The site on this RidA family protein from Hyphomicrobiales posed a mixed chemical problem: a binder had to pair with exposed backbone and accommodate charged side chains while covering the hydrophobic patches beside them.

The target sequence was: MTGQAKVDDTLLADAAYLPGQVANLTRGASVTAQTNEILERINDMLLREGTDKSEIILANIWLRDLASFEEMNRVWGAWMPDGGTPRRATFEDKNLPPMCAVRIDVAASRKSGGRQIF

The starting antibody Fv was: VH: EVQLVQSGAEVKKPGESLKISCKGSGYTFTSHWIGWVRQMPGKGLEWMGDINPKNSFKTYSEKFKVQVTISADKSISTAYLQWSSLKASDTAMYYCARYANDDGGKSITALDYWGQGTLVTVSS VL: DIVMTQTPLSLSVTPGQPASISCRSSQSLDYSADYSQLHWYLQKPGQSPQLLIYKVSNRYSGVPDRFSGSGSGTDFTLKISRVEAEDVGVYYCSQLLLLPETFGQGTKVEIK

Here is the predicted structure of the unmutated complex.
């Protein structure tokens, strides 16, 4: 709902939007661990929506501490497939839930005319 | 060699439709977003919107969202900018440009290759 | 919208002398020195814009080393160590942090 990137009505109609993903199992652990948990959940959620991470077009990332940017970015870069890179913005948010260092929203296009992947 | 080649200059009257093109070559067209930038005579650069040619996802500036349609045909490596009803105030130079991909973060970054521009003149 | 404010808007430089252009954003672009989406373009007379510097300080391929970029937060600078006749044109900064993308109003560089 609130991010630094505005999402227009066309995006909402043609895309799967996954708001506010934070760590559950890895709260209090490293930024690497939390980012991996969040991205694995996002991957699973996108597959249930009939799309996948190669179709991500927009991502907003919030870090409790921007000093963690490089650590988060390393995990993200290893996770994203080659080609088809999204528009991404990363921000600091000191008010993330307790022991959460990372929050990620994504939007992904739905595959047109392609088969669904569960 | 990466190239973006735009369709030629247009002289139009108010109320007419127009579709201008931007053909990419020398790279994998579907791997890079294409943006559209307007430059009114004697003025600076304005971002109008962009498109991901792989899936045809579009983003528009609010100013231009109702005014134009952005599209692409990936089978011929071409992006388009289209008006259903031109106005005299649409007189401008229109550039397409390709977004570079940021290797470090797997996200888009700056516009690294630009088309030559399409001059659109709308007058009575 | 993030407003990008360039100063000066016009600059006359004697050939061989340095030039400096400031770009200020209405909110911070800085997430780390290496990843701020602040870019510089040059539009030579009668030509399309061309990328000079991306992500604050990275020279694009083929850009001479007399061009350099620096800055963080809200304040960014493009420097030309020794201006040449071929550097004439309008310089634009831009940001790619938030939609809509925005450009500065441009700085016209002339030779005097």
């Amino acid at each position: 709902m609130t991010g630094q990137a505005k999402v227009d009505d066309t995006l909402l109609a043609d895309a799967a939007y996954l708001p506010g993903q934070v760590a559950n199992l890895t709260r209090g652990a490293s930024v690497t661990a939390q980012t991996n948990e969040i991205l694995e959940r996002i991957n699973d959620m996108l597959l249930r929506e009939g799309t996948d991470k190669s179709e991500i077009i927009l991502a907003n990332i919030w870090l409790r501490d921007l000093a963690s940017f490089e650590e988060m970015n390393r995990v993200w870069g290893a996770w994203m497939p080659d080609g088809g890179t999204p528009r991404r913005a990363t921000f600091e948010d000191k008010n993330l839930p307790p022991m959460c260092a990372v929050r990620i929203d994504v939007a992904a296009s739905r595959k047109s005319g392609g088969r669904q992947i569960f | 060699e990466v190239q973006l080649v735009q369709s030629g200059a247009e002289v139009k009257k108010p109320g007419e439709s127009l579709k201008i093109s931007c053909k990419g070559s020398g790279y994998t067209f579907t791997s890079h977003w294409i943006g559209w930038v307007r430059q009114m005579p004697g003025k600076g650069l304005e971002w109008m919107g962009d498109i991901n040619p792989k899936n045809s996802f579009k983003t528009y500036s609010e100013k231009f969202k109702v005014q134009v349609t952005i599209s692409a045909d990936k089978s011929i490596s071409t992006a388009y900018l289209q008006w259903s009803s031109l106005k005299a105030s649409d007189t401008a130079m229109y550039y397409c440009a390709r977004y570079a991909n940021d290797d470090g973060g797997k996200s888009i970054t700056a516009l690294d290759y630009w088309g030559q521009g399409t001059l659109v003149t709308v007058s009575s | 919208d993030i407003v990008m404010t360039q100063t000066p808007l016009s600059l006359s430089v004697t050939p061989g002398q340095p030039a400096s252009i400031s770009c200020r954003s209405s909110q911070s672009l800085d997430y780390s020195a290496d990843y701020s989406q602040l870019h510089w373009y040059l539009q030579k007379p009668g030509q399309s814009p061309q990328l000079l510097i991306y992500k604050v300080s990275n020279r694009y391929s083929g850009v001479p080393d007399r061009f350099s970029g620096s800055g963080s937060g809200t304040d960014f600078t493009l420097k030309i160590s020794r201006v040449e006749a071929e550097d004439v044109g309008v310089y634009y900064c831009s940001q790619l942090l938030l939609l809509p993308e925005t450009f500065g109003q441009g700085t016209k560089v002339e030779i005097k």

Every structure and outcome here was computed, and none came from a binding experiment. Binder residues carry HC (heavy chain) or LC (light chain), unprefixed residues are the target's, and numbering is sequential along each chain.

The first candidate combined HC N55→Y, HC N101→L, LC Q27→G and LC L97→F. HC N55 had hydrogen-bonded to E55 and S109, and HC N101 to T85; LC L97 had touched F91, and LC Q27 nothing consistently. Predicted binding was greatly reduced from the start. No reliable pose emerged, though removing two polar partners may have contributed.

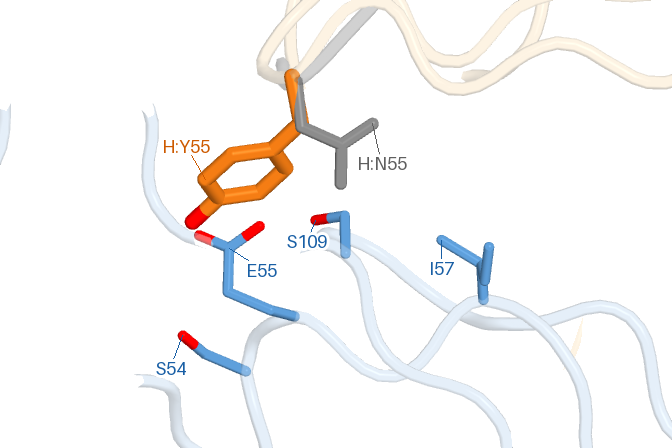
HC N55→Y is overlaid on the earlier pose near E55 and S109, with the old side chain gray, the new orange and target residues blue. Only one of the repeated predictions is pictured each time, with dashes for its possible hydrogen bonds; the text goes by what most predictions agree on, which may be fewer bonds.

Next came HC G105→V, HC I108→Q, LC D30→F and LC L97→V. The glycine backbone had bonded to W76 and R88, and the isoleucine had lain along T85–R87; the LC residues had grazed L66 and covered F91, respectively. This candidate came out far behind in the prediction. Its placement was uncertain, and no edit could be singled out.

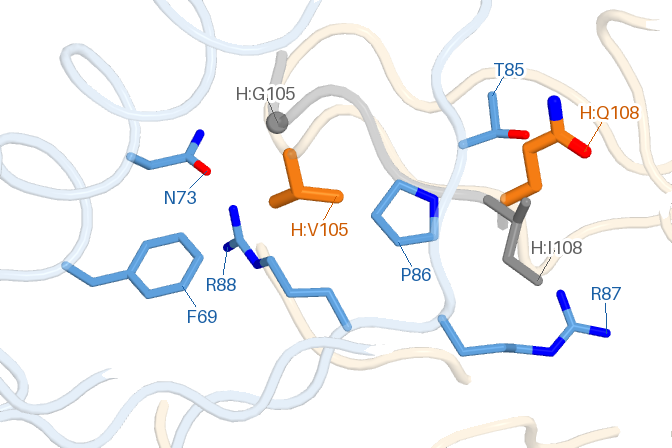
HC I108→Q and HC G105→V appear with F69, N73 and T85–R88.

HC G105→L changed only that CDR-H3 glycine, the backbone partner of W76 and R88. Predicted affinity increased, making this the running best. Leucine kept both hydrogen bonds and packed against F69 and R88, probably burying more surface without disturbing the backbone pairing.

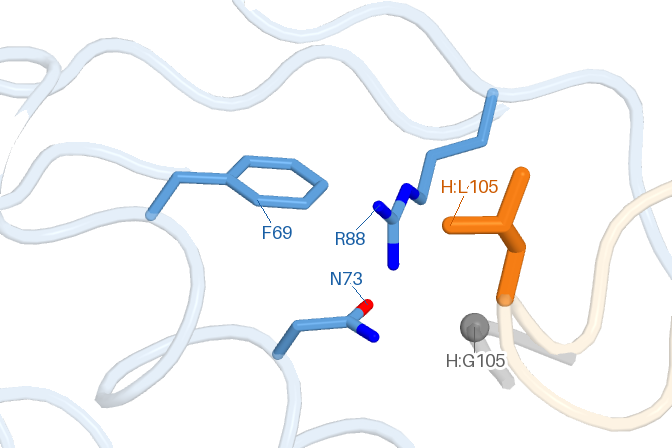
HC G105→L is shown beside F69, N73 and R88.

HC F57→L, LC Y31→N and LC L98→K replaced a phenylalanine resting on L11, D14 and I57, a tyrosine on T90 and a leucine on A5. The predicted loss was large. The model found no dependable pose; reduced hydrophobic cover was one possible cause.

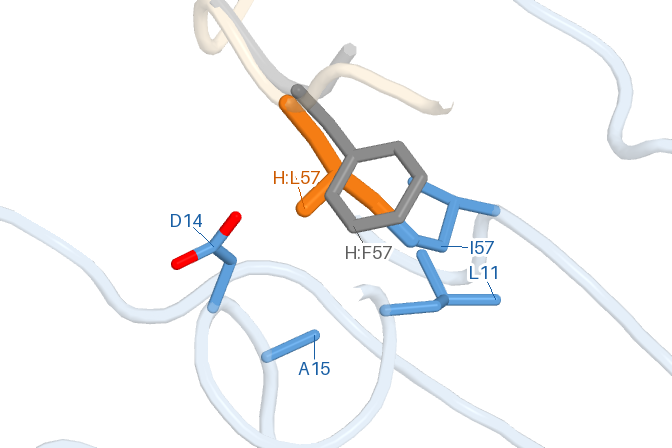
HC F57→L is shown with L11, D14 and I57.

HC D50→E, HC I108→D and LC E101→Q centred on R87, which had formed salt bridges with both acids and packed against the isoleucine. Predicted affinity decreased sharply. The pose was unresolved, but an aspartate in place of nonpolar packing would plausibly be costly to strip of water.

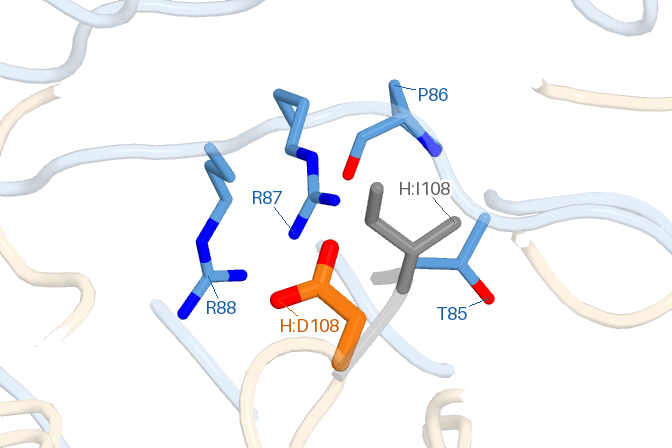
HC I108→D appears beside T85–R88.

Another candidate carried HC W33→Y, HC K106→I, HC S107→T and HC I108→Y. The tryptophan had contacted I57 and T85, the lysine M80 and D82, and the other two the P86 backbone. It fell far behind the running best in the prediction. With no trustworthy pose, contacts could not explain why.

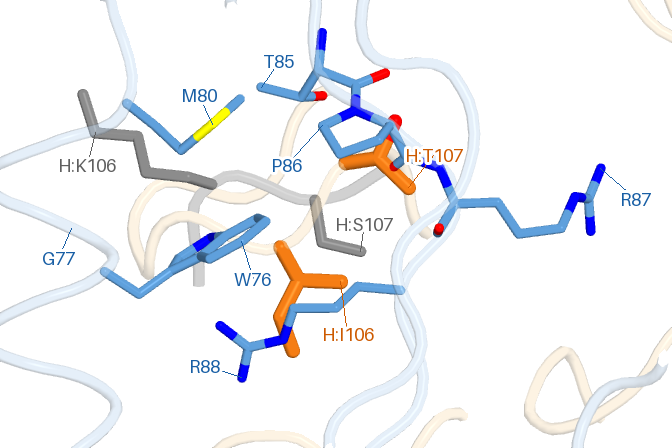
HC K106→I and HC S107→T are overlaid on the earlier pose near W76, M80 and P86.

HC F57→R, HC Y99→V and LC Y35→E removed three aromatic rings: one on L11, D14 and I57, one brushing R87 and one on F69. Predicted binding was much reduced. No clear pose remained, perhaps because charges suited the hydrophobic patches poorly.

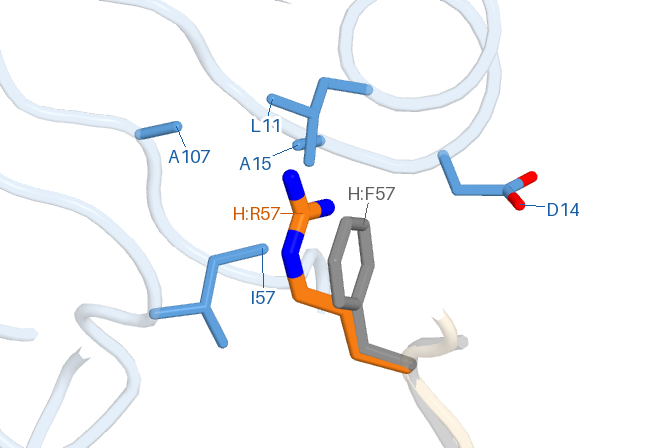
HC F57→R is overlaid on the earlier pose near L11, D14 and I57.

HC S31→G, HC K106→E, HC S107→L and LC E101→D followed. The serines had grazed G84 and bonded to P86, respectively, while the lysine had paired with D82 and the glutamate with R87. A large predicted loss resulted. Charge reversal near acidic D82 may have contributed, although the pose was too uncertain to tell.

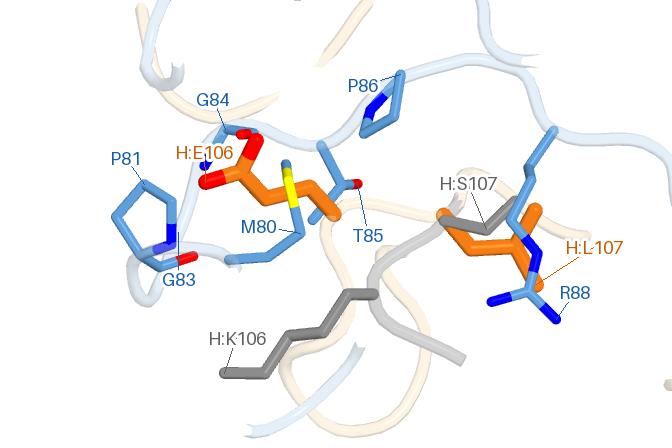
HC K106→E and HC S107→L are overlaid on the earlier pose near M80, P86 and R88.

LC Y31→N, LC S32→T, LC L97→N and LC P100→Q altered CDR-L1 and CDR-L3. The tyrosine had packed against T90 and the leucine had skimmed A89; the others had no stable contact. Predicted binding was improved, and all four edits entered the running best. In a shifted pose, LC N31 met L66, LC T32 met F69, and the backbones of LC N97 and LC Q100 hydrogen-bonded to R87. These bonds may have offset the lost salt bridge between LC E101 and R87, but no edit was tested alone.

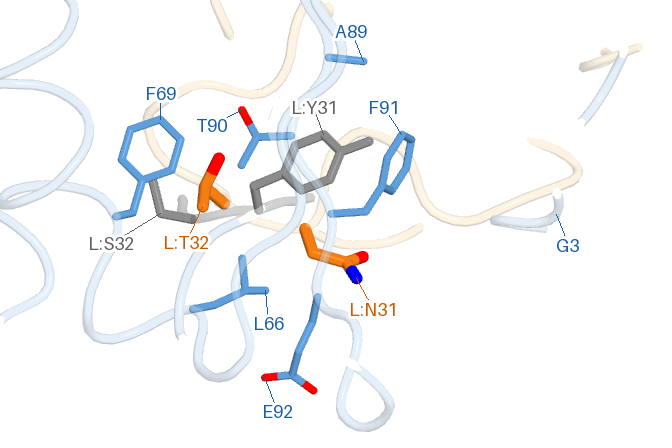
LC Y31→N and LC S32→T appear with L66, F69 and T90.

LC L99→I exchanged a leucine lying at the fringe of L11, L58 and R87. Predicted binding was essentially unchanged, and the edit was not kept. Isoleucine packed against L11, while CDR-H3 lost hydrogen bonds to G77 and T85, so the effects may have cancelled.

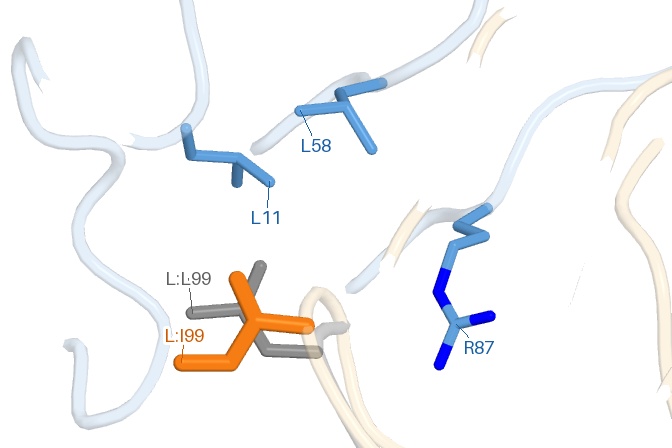
LC L99→I is shown with L11, L58 and R87.

HC D50→Y, HC N101→L and HC K106→A replaced the polar partners of R87, T85 and D82, respectively; the lysine had also contacted W76, G77, M80 and T85. Predicted affinity decreased steeply. The complex could not be placed reliably, plausibly because salt bridges and a side-chain hydrogen bond were removed together.

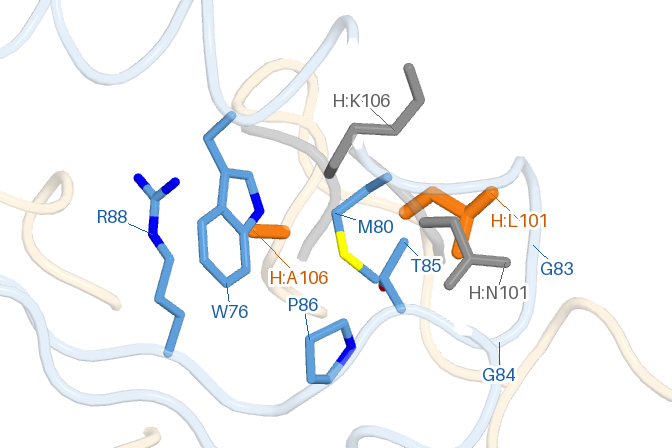
HC K106→A and HC N101→L appear with W76, M80 and T85.

HC S31→T, HC K54→N and HC F57→I changed residues that had touched G83 and G84, the S54 backbone, and L11 and I57, in that order. The candidate came out far behind in the prediction. Threonine still met G83, but asparagine lost the S54 bond, and isoleucine touched D14, I57 and S109 without covering L11. The shorter side chains at HC 54 and HC 57 may have lacked the necessary reach.

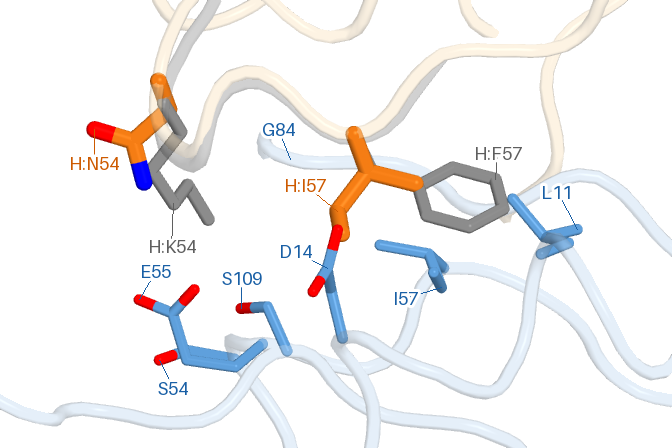
HC F57→I and HC K54→N are shown with L11, S54, E55 and I57.

HC W33→Y, on its own, replaced the CDR-H1 indole that had packed against I57 and R87 and bonded to the T85 backbone. The predicted loss was large. Tyrosine made only glancing contacts, suggesting that its smaller ring and differently placed donor could not reproduce tryptophan's fit.

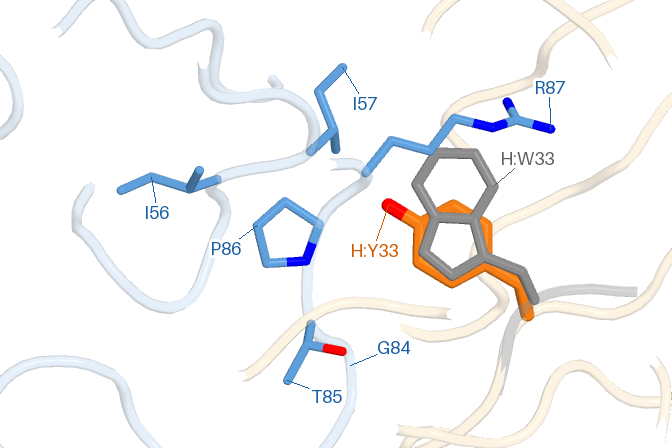
HC W33→Y appears with I57, T85 and R87.

Within CDR-H3, HC G104→V, HC S107→I and HC I108→L altered a glycine bonded to N73 and two residues lining T85–R88. Predicted binding was reduced. The latter two positions kept their backbone bonds, but valine lost the N73 bond and neighbouring HC L105 lost its bond to R88. The loop may have needed glycine's flexibility.

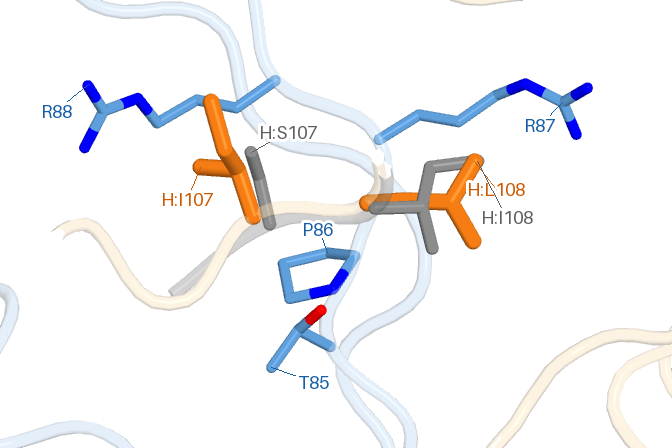
HC I108→L and HC S107→I are shown along T85–R88.

HC N52→A, LC L29→Y and LC A33→I involved peripheral residues: the asparagine had grazed I57 and G84, and the others had no persistent contact. This candidate came out ahead in the prediction and became the running best. Of the new side chains, only LC I33 even brushed the target, at F91. The pose shifted, bringing HC F57 onto L58 and HC K106 onto W76, while HC S31 lost its G83 and G84 contacts and HC L105 left F69. The benefit was probably indirect, since the edited residues' contacts did not explain it.

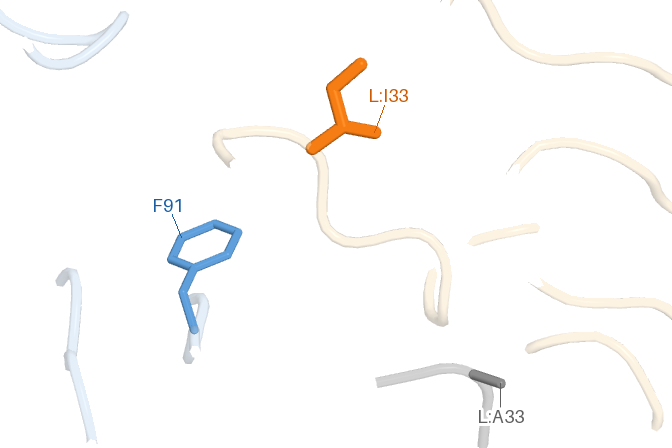
LC A33→I is shown near F91, with the old binder overlaid on the new pose.

HC W33→Y, HC S107→T, LC N31→E and LC L99→I were then combined. The tryptophan had contacted I57, T85 and R87, the serine R88, the asparagine F91, and the leucine V7 and L11. Predicted affinity decreased. Tyrosine retained R87 but bonded to the I57 backbone instead of T85, threonine added a P86 bond, glutamate left F91, and isoleucine moved to K6. HC I108 also lost its backbone pairing with P86, which may have added to the cost of poorer packing.

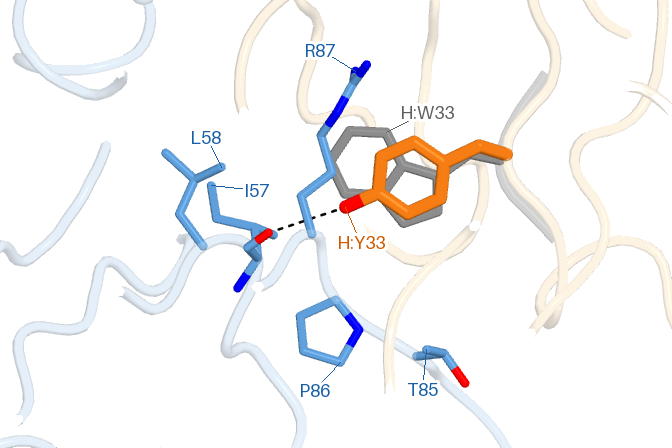
HC W33→Y is shown with I57, L58, T85 and R87.

The overall best design carried HC N52→A, HC G105→L, LC L29→Y, LC Y31→N, LC S32→T, LC A33→I, LC L97→N and LC P100→Q. It came out far ahead of the start in the prediction, with a confidently modelled interface.

Its sequence was: VH: EVQLVQSGAEVKKPGESLKISCKGSGYTFTSHWIGWVRQMPGKGLEWMGDIAPKNSFKTYSEKFKVQVTISADKSISTAYLQWSSLKASDTAMYYCARYANDDGLKSITALDYWGQGTLVTVSS VL: DIVMTQTPLSLSVTPGQPASISCRSSQSYDNTIDYSQLHWYLQKPGQSPQLLIYKVSNRYSGVPDRFSGSGSGTDFTLKISRVEAEDVGVYYCSQLNLLQETFGQGTKVEIK

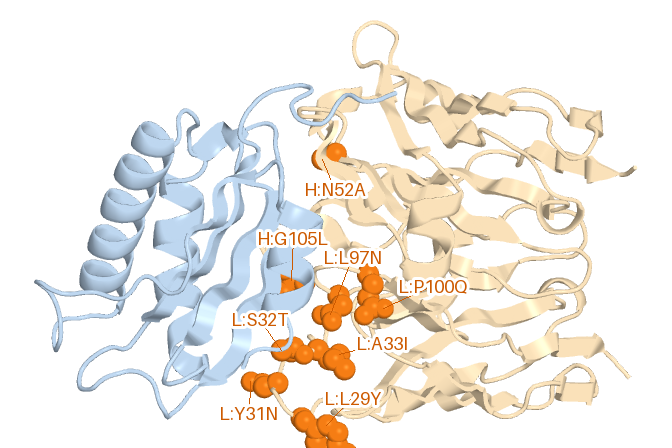
The whole final complex is shown with the target pale blue, the binder pale orange and side chains that differ from the start as orange spheres.

The predictions favored a binder that gripped T85–R88 through both backbone and side chains. R87 was enclosed by an acid at HC D50, packing from HC W33 and HC I108, and backbone bonds from LC N97, LC L98 and LC Q100. CDR-H3 paired with the target through HC S107 and HC I108, while HC G104 and the long HC K106 reached the helix at N73 and W76. Aromatic HC F57 and aliphatic LC L98 and LC L99 covered the patch formed by V7, L11, I57 and L58.

Single edits gave the firmest predicted preferences: tryptophan over tyrosine at HC 33, leucine over glycine at HC 105, and either leucine or isoleucine at LC 99. Combined edits suggested, less certainly, avoiding polar replacements for HC I108, removal of the HC F57 ring, branching at HC G104, and loss of the charges at HC D50 and HC K106. Predicted gains came from adding packing where backbone bonds could survive, and from reshaping the LC loops and the interface rim while the central HC residues stayed in place.